A binder at this site must cover a mostly helical surface where leucine, isoleucine and phenylalanine lie alongside arginine, lysine and glutamine. The chemical problem is to shield the oily side chains from water without stranding the polar ones. The target is an archaeal STAS domain-containing protein, and the binder is a nanobody.

Target sequence: MEIEEKSVGNVEILSLNGRLDAYLSNGVERSINALIDKGSVRIVANFDGVEYISSSGLRVMLASLKRLKKVQGDIKLACLKPYVKEVFDIAGFTQLFEIYEREEEAVNSFKGKKL

Starting nanobody: QVQLVESGGGLVQPGGSLRLSCAASGFIFLFYAMNWVRQPPGKGLEWVSAISGFLGDAYYADSVEGRFTIIRDNDKKMVYLQMTSLKTEDTAVYYCARVPVWEFFLGIFSGEPEGQGTQVTVSS

Modelled complex:
């Protein structure tokens, strides 16, 4: 499956597999919008299966973050491979998104930060 | 080297129209929001309009909303300002400017001029 969905508590996890080109990006956008429409505001996107991201993929990630921020939610990223991380760095997206090495870390970050 | 080259200014009567152009080079165009700022005679810079890179959202100062349209062409790395219903108060040097997309997302709409600007004069 190019997009696999699961829940851990009140966190929705989207596991992305393949090239995040125009076609997969449209599917990702629909999946995220459907989650938001039903009230899910805590999303983790797992990029372990993604080795390529296009401008369409970057647009969908930014649009999703914008939409989630309007409802006091967030989308956090996990398991970015080095090339994809570099693209995010160049676009300045590391200034906007919380990015974690492991999916579990991203999920746990929604439990709040201990002092 | 970053370059922003403005053109299309001129002398026009009140109620007239002009289309300004901005040619961009030397940076990854899609990663920047683009904006227009203007400097009226004897005044400081004032922000006119902005357009995001990825999302294509357009924003306008209250004084120009409904009269001006900002347009970007990512393939040609061009930004345009279509001005209609021009008023004498629109007389200024117009500059295009850029803002990183992540700054724009955080609400920073106005960048600093990097080119020579183009003069718009609205006079009877």
């Amino acid at each position: 499956m190019e997009i696999e969905e699961k829940s851990v508590g009140n966190v929705e996890i989207l596991s992305l597999n393949g090239r995040l080109d125009a076609y997969l990006s449209n599917g990702v956008e629909r999946s995220i919008n459907a989650l938001i429409d039903k009230g899910s505001v805590r999303i983790v996107a797992n990029f372990d299966g993604v080795e390529y991201i296009s401008s369409s993929g970057l647009r969908v990630m930014l649009a999703s973050l914008k939409r989630l921020k309007k409802v006091q939610g967030d989308i956090k990223l996990a398991c970015l491979k080095p090339y994809v991380k570099e693209v995010f760095d160049i676009a300045g997206f590391t200034q906007l998104f919380e990015i974690y090495e492991r999916e579990e870390e991203a999920v746990n970050s929604f439990k709040g930060k201990k002092l | 080297q970053v370059q922003l080259v403005e053109s299309g200014g001129g002398l026009v009567q009140p109620g007239g129209s002009l289309r300004l152009s901005c040619a961009a080079s030397g940076f990854i165009f899609l990663f920047y929001a683009m904006n227009w700022v203007r400097q009226p005679p004897g005044k400081g810079l004032e922000w006119v309009s902005a357009i995001s890179g990825f999302l294509g959202d357009a924003y306008y100062a209250d004084s120009v909303e409904g009269r001006f349209t900002i347009i970007r062409d990512n393939d040609k790395k061009m930004v345009y300002l279509q001005m209609t219903s021009l008023k004498t108060e629109d007389t200024a040097v117009y500059y295009c400017a850029r803002v990183p997309v992540w700054e724009f997302f955080l609400g920073i709409f106005s960048g600093e001029p990097e080119g020579q600007g183009t003069q718009v004069t609205v006079s009877s």

All structures and binding outcomes here come from computation, and none is an experimental measurement. Residues are numbered sequentially along each chain, not by an antibody scheme. Every mutation is in the binder and is made on the best design so far.

## Mutant 1

Binder G56 makes no steady contact with the target. What does G56->D do?

Predicted binding is about the same, and the mutation is not kept. The aspartate also finds no steady partner, which may be why its charge matters little.

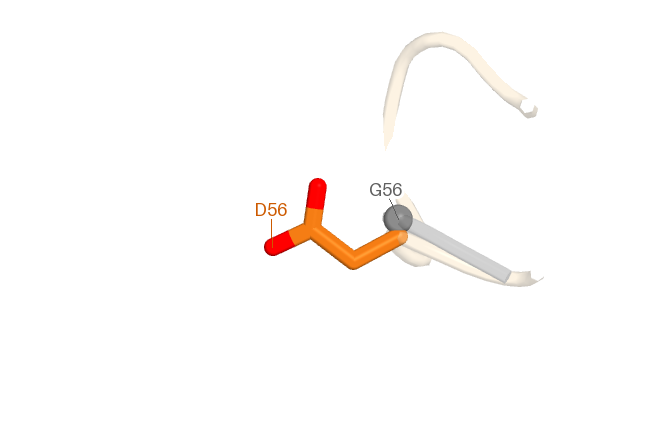
G56->D, with the old side chain gray and the new one orange; target residues, blue in close-ups, are too distant to appear here. These views use one predicted model apiece and draw its polar contacts as dashes; only those that persist from model to model count as bonds in the text.

## Mutant 2

Binder L55 rests against target L62 and A63, while binder W102 covers target G92, Q95 and L96. How does L55->D/W102->S fare?

It underperforms in silico and is dropped. The model cannot place the binder with confidence. Replacing hydrophobic side chains with a charged one and a small polar one probably costs packing, though their effects cannot be separated.

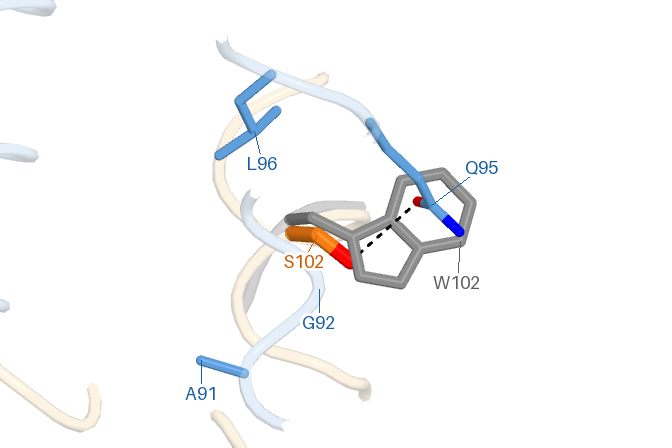
W102->S beside target A91, G92, Q95 and L96.

## Mutant 3

Binder F105 lies against target L62, L65, K66 and L96. What follows from F105->I?

Predicted binding is much weaker, with no reliable bound structure, so F105 stays. Isoleucine is also hydrophobic, which suggests that this spot needs the reach or flat shape of the ring.

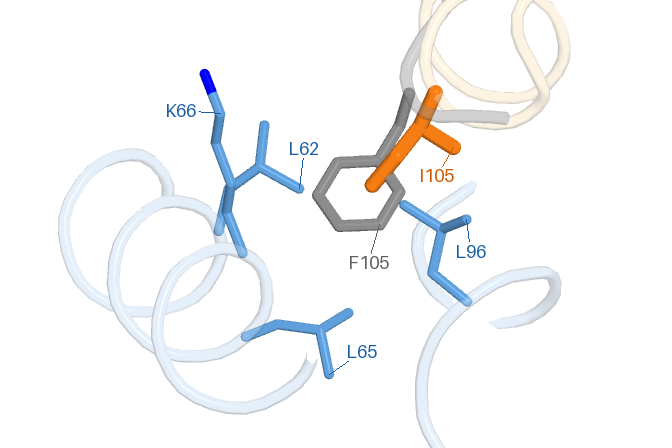
F105->I, laid onto the earlier design's pose, with target L62, L65, K66 and L96.

## Mutant 4

Binder V101 grazes target L62 and F93, and its neighbor W102 meets target G92, Q95 and L96. What is the effect of V101->P/W102->Y?

The calculation strongly disfavors the pair, and neither is kept. No dependable complex emerges. Proline may distort the loop, or the smaller ring may cover less surface.

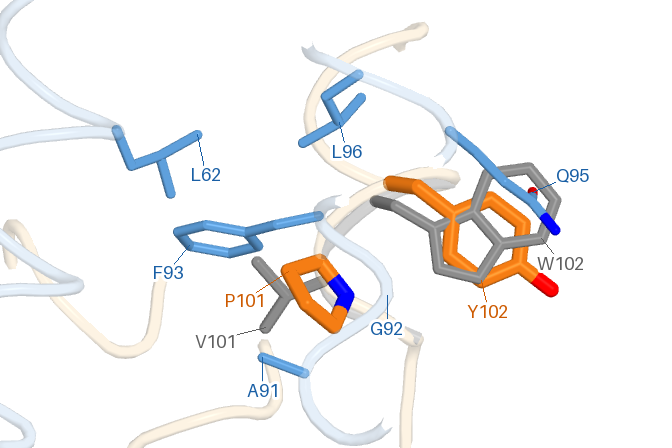
V101->P/W102->Y with target L62, A91, G92, F93, Q95 and L96.

## Mutant 5

Binder F54 contacts target L58, R59, L62 and F93. How does F54->L compare?

Predicted binding is stronger, making this the best design so far. The leucine keeps target L58, L62 and F93 but gives up R59. It may fit the hydrophobic patch more comfortably, although the contacts alone do not explain the gain.

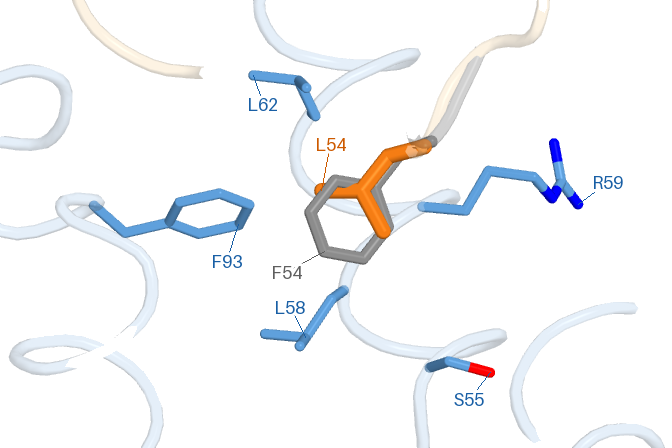
F54->L among target S55, L58, R59, L62 and F93.

## Mutant 6

Neither S52 nor I108 of the binder touches the target steadily. What happens with S52->D/I108->V?

The mutant outperforms the best design so far in silico, and both mutations carry forward. Neither new residue makes steady contact, but binder L55 gains target R59, and binder L54 loses target L58. An indirect adjustment of the loops is plausible, with no way to credit either mutation alone.

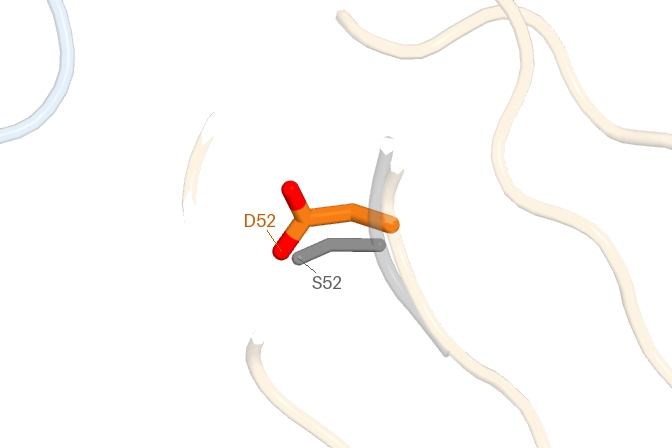
S52->D, with no target residue near enough to draw.

## Mutant 7

Binder F31 sits against target L58, I90 and A91. Binder L55 meets target R59, L62 and A63, and binder V101 brushes target L62 and A91. What comes of F31->I/L55->W/V101->F?

By the model, this mutant is far less likely to bind, and it is discarded. Its placement is uncertain. Losing the ring at 31 could leave a gap, while new rings at 55 and 101 could crowd the interface.

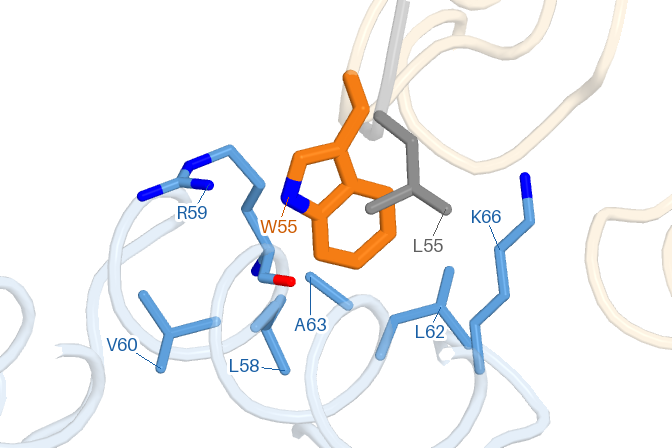
L55->W, laid onto the earlier design's pose, with target L58, R59, V60, L62, A63 and K66.

## Mutant 8

Binder D57 forms a salt bridge with target K66, which binder Y59 touches lightly. Binder F105 contacts target L62, L65, K66 and L96. How does D57->N/Y59->P/F105->G fare?

It underperforms badly in silico, yields no trustworthy complex and is dropped. Removing the F105 ring could be enough, given mutant 3, but asparagine also lacks the charge for a salt bridge, and proline may disturb the backbone.

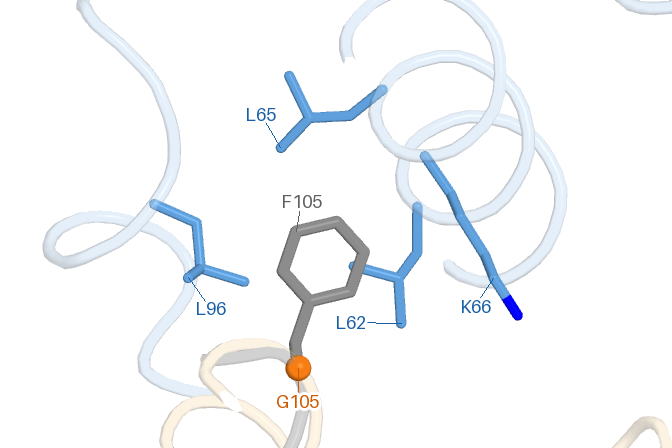
F105->G, laid onto the earlier design's pose, with target L62, L65, K66 and L96.

## Mutant 9

Binder D57 pairs with target K66, binder W102 covers target G92, Q95 and L96, and binder F109 has no steady contact. What does D57->E/W102->Y/F109->R do?

Predicted binding is essentially unchanged, so the best design so far stands. E57 keeps the salt bridge, Y102 meets the same residues as the tryptophan, and R109 has no steady partner. Binder L54 regains target L58. Preserving the charge at 57 and an aromatic ring at 102 appears to preserve their roles.

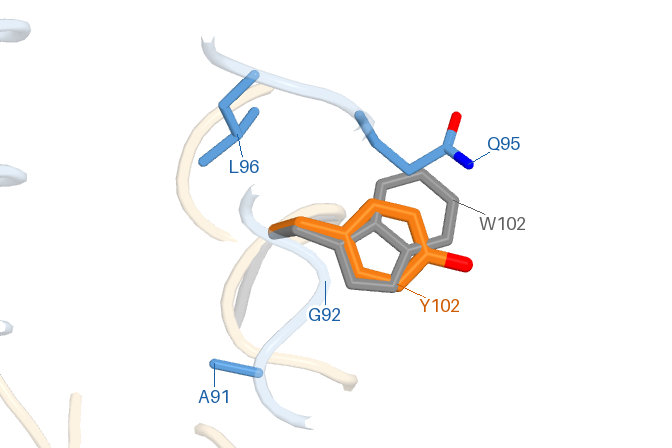
W102->Y beside target A91, G92, Q95 and L96.

## Mutant 10

Binder A58, E103 and E112 all lack steady target contacts. What is the effect of A58->K/E103->L/E112->V?

The calculation favors this mutant, which becomes the best design so far. The new residues make no steady contacts either, and binder L55 loses target R59, so contacts do not explain the gain. A more positive net charge or altered loop preferences might contribute.

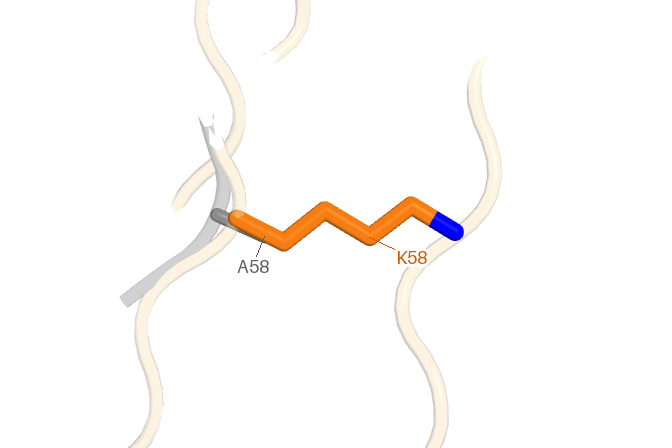
A58->K, with no target residue close enough to show.

## Mutant 11

Binder L54 now rests on target L62 and F93. What follows from L54->Y?

Predicted binding is far weaker, and leucine stays. The tyrosine touches target L58, R59 and L62 but loses F93. Since phenylalanine at this position does reach target F93, the added hydroxyl is a likely culprit, being costly to bury among nonpolar side chains.

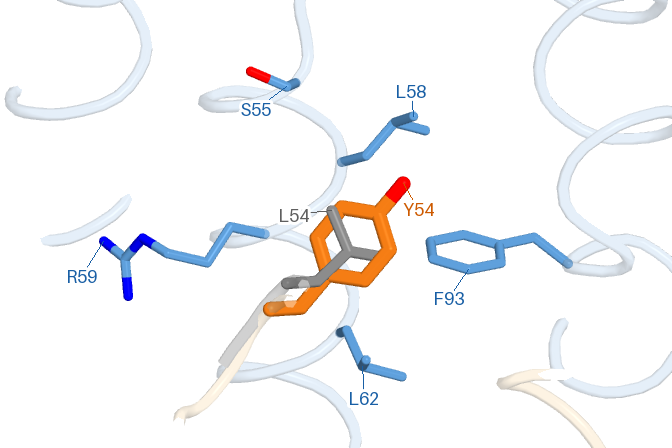
L54->Y among target S55, L58, R59, L62 and F93.

## Mutant 12

Binder F31 contacts target L58, I90 and A91, binder V101 skims target L62, A91 and F93, and binder W102 covers target G92, Q95 and L96. How does F31->W/V101->M/W102->H compare?

The model finds it much less likely to bind and settles on no reliable arrangement, so it is set aside. Extra bulk at 31 or 101 may fit poorly, and histidine offers a smaller, more polar face than tryptophan.

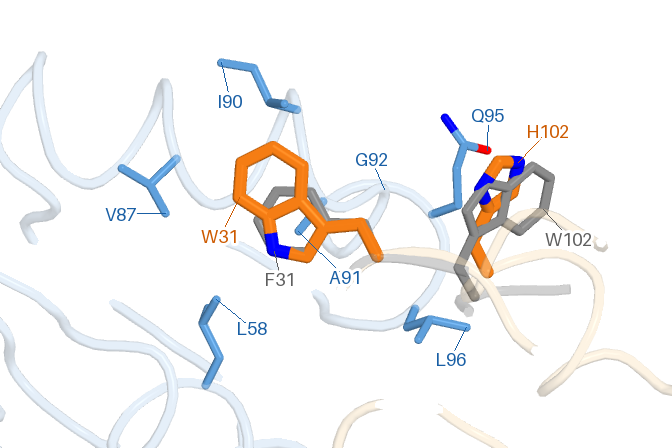
F31->W/W102->H with target L58, V87, I90, A91, G92, Q95 and L96.

## Mutant 13

Binder L54 meets target L62 and F93, and binder W102 meets target G92, Q95 and L96. What happens with L54->F/W102->Y?

The mutant performs about equally in silico and is not adopted. F54 adds target L58 and R59, and Y102 keeps the tryptophan's partners, but binder F105 loses target L65, K66 and L96. Gains in one place may offset losses in another.

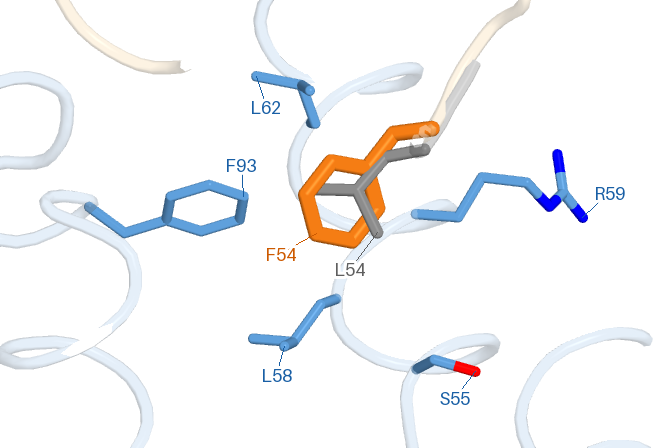
L54->F among target S55, L58, R59, L62 and F93.

## Mutant 14

Binder F31 lies on target L58, I90 and A91, binder L55 on target L62 and A63, and binder W102 on target G92, Q95 and L96. What comes of F31->I/L55->D/W102->Q?

It is heavily disfavored by the calculation and dropped, with no credible bound structure to inspect. Removing aromatic surface while placing a charge against nonpolar residues probably undermines the hydrophobic interface.

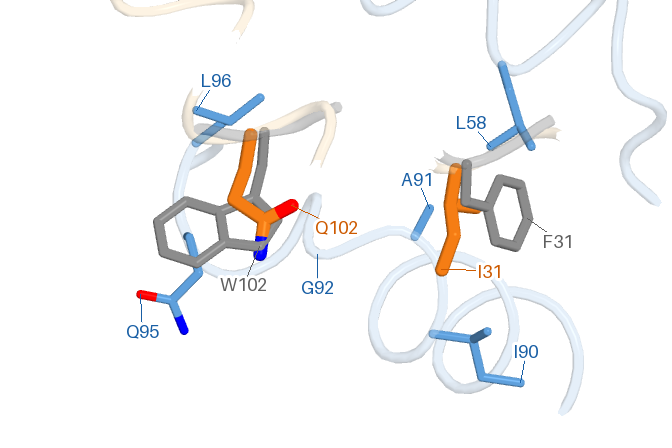
F31->I/W102->Q, laid onto the earlier design's pose, with target L58, I90, A91, G92, Q95 and L96.

## Mutant 15

Binder L55 touches target L62 and A63, binder D57 pairs with target K66, and binder W102 covers target G92, Q95 and L96. What does L55->F/D57->E/W102->Y do?

Predicted binding is much weaker, and the mutant is rejected. The binder sits differently: F55 meets target S54, S55 and L58, while E57 forms a hydrogen bond with target S55 and a salt bridge with target R59. Y102 retains only target L96. Because mutant 9 tolerates E57 and Y102, suspicion falls on F55, though it is not tested alone.

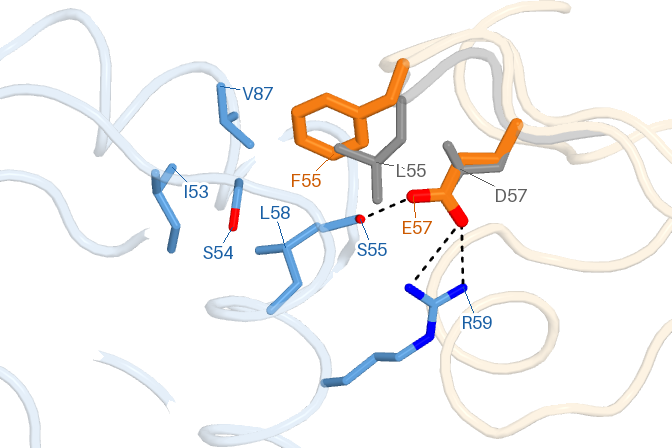
L55->F/D57->E, with the old binder laid onto the new pose, near target I53, S54, S55, L58, R59 and V87.

## Mutant 16

Binder L55 contacts target L62 and A63, binder W102 contacts target G92, Q95 and L96, and binder V112 has no steady partner. How does L55->F/W102->Y/V112->D fare?

It underperforms by a wide margin in silico and is not kept. F55 adds target R59, Y102 holds the same partners, and D112 makes no steady contact. However, binder L54 loses target L62 and F93, and the salt bridge from binder D57 breaks. A ring at 55 may displace its neighbors, although the other mutations could contribute.

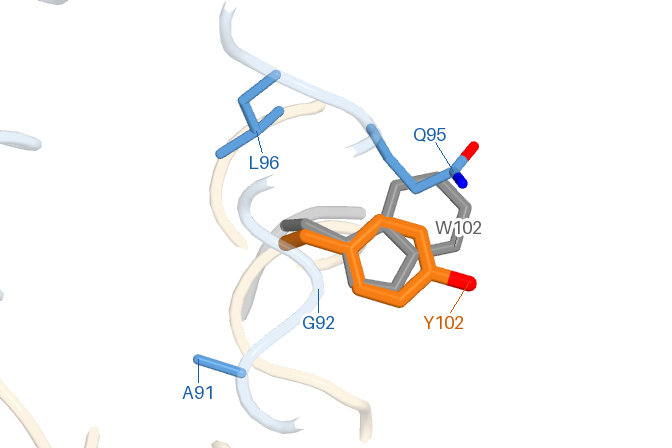
W102->Y near target A91, G92, Q95 and L96.

## Mutant 17

Binder I28 just reaches target I90, and binder L54 rests on target L62 and F93. What is the effect of I28->Y/L54->W?

The mutant is less likely to bind, by the model, and is dropped. Y28 has no steady contact, while W54 adds target S55, L58 and R59. Binder F31 loses target L58, and binder F105 loses target L65 and K66. The large ring may win its contacts at the expense of packing elsewhere.

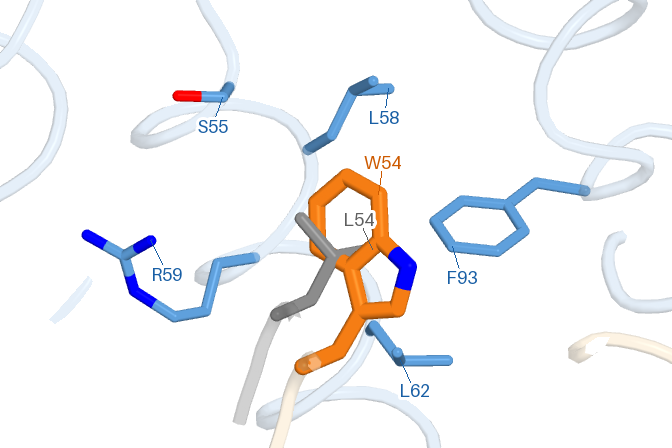
L54->W among target S55, L58, R59, L62 and F93.

## Mutant 18

Binder F31 meets target L58, I90 and A91, and binder W102 meets target G92, Q95 and L96. What follows from F31->W/W102->M?

The calculation strongly disfavors the pair, which gives no convincing complex and is discarded. Tryptophan may be too large at 31, or flexible methionine may be a poor substitute for a flat ring at 102.

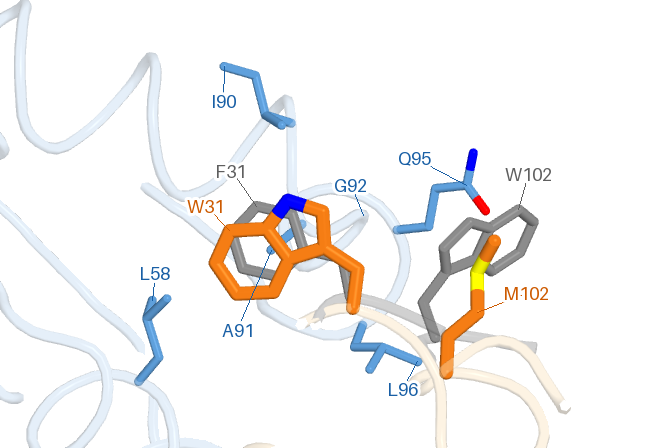
F31->W/W102->M with target L58, I90, A91, G92, Q95 and L96.

## What the predictions favor

The overall best design is mutant 10, which carries S52->D/F54->L/A58->K/E103->L/I108->V/E112->V. Its predicted binding is far stronger than that of the starting nanobody, and its interface is modelled with confidence.

Final sequence: QVQLVESGGGLVQPGGSLRLSCAASGFIFLFYAMNWVRQPPGKGLEWVSAIDGLLGDKYYADSVEGRFTIIRDNDKKMVYLQMTSLKTEDTAVYYCARVPVWLFFLGVFSGVPEGQGTQVTVSS

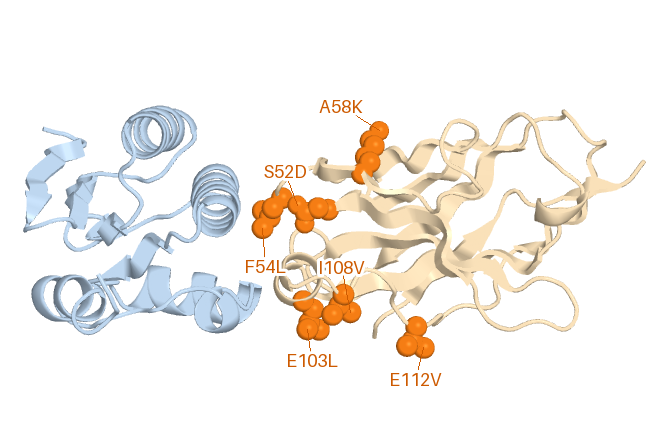
The whole final complex, with the target pale blue, the binder pale orange and side chains that differ from the start as orange spheres.

The predictions favor a hydrophobic binding face that combines aromatic rings with leucines. Binder F105 covers target L62, L65, K66 and L96, and isoleucine is a poor replacement. Binder F31 covers target L58, I90 and A91, although its replacements are tested only in combinations. Position 102 appears to need a broad ring against target G92, Q95 and L96, either tryptophan or, in some combinations, tyrosine.

Leucine is favored at binder 54, against target L62 and F93, and at binder 55, against target L62 and A63. An acidic side chain at binder 57 pairs with target K66. Binder L30 and L106 complete the interface at target S55 and L96 respectively, but neither is varied.

The calculations argue against tyrosine at 54, and against combinations that put a charge or a ring at 55, replace F31, or put a smaller side chain than tyrosine at 102. They favor keeping the aromatic contacts, the paired leucines and the salt bridge, and seeking further gains at positions outside direct contact with the target.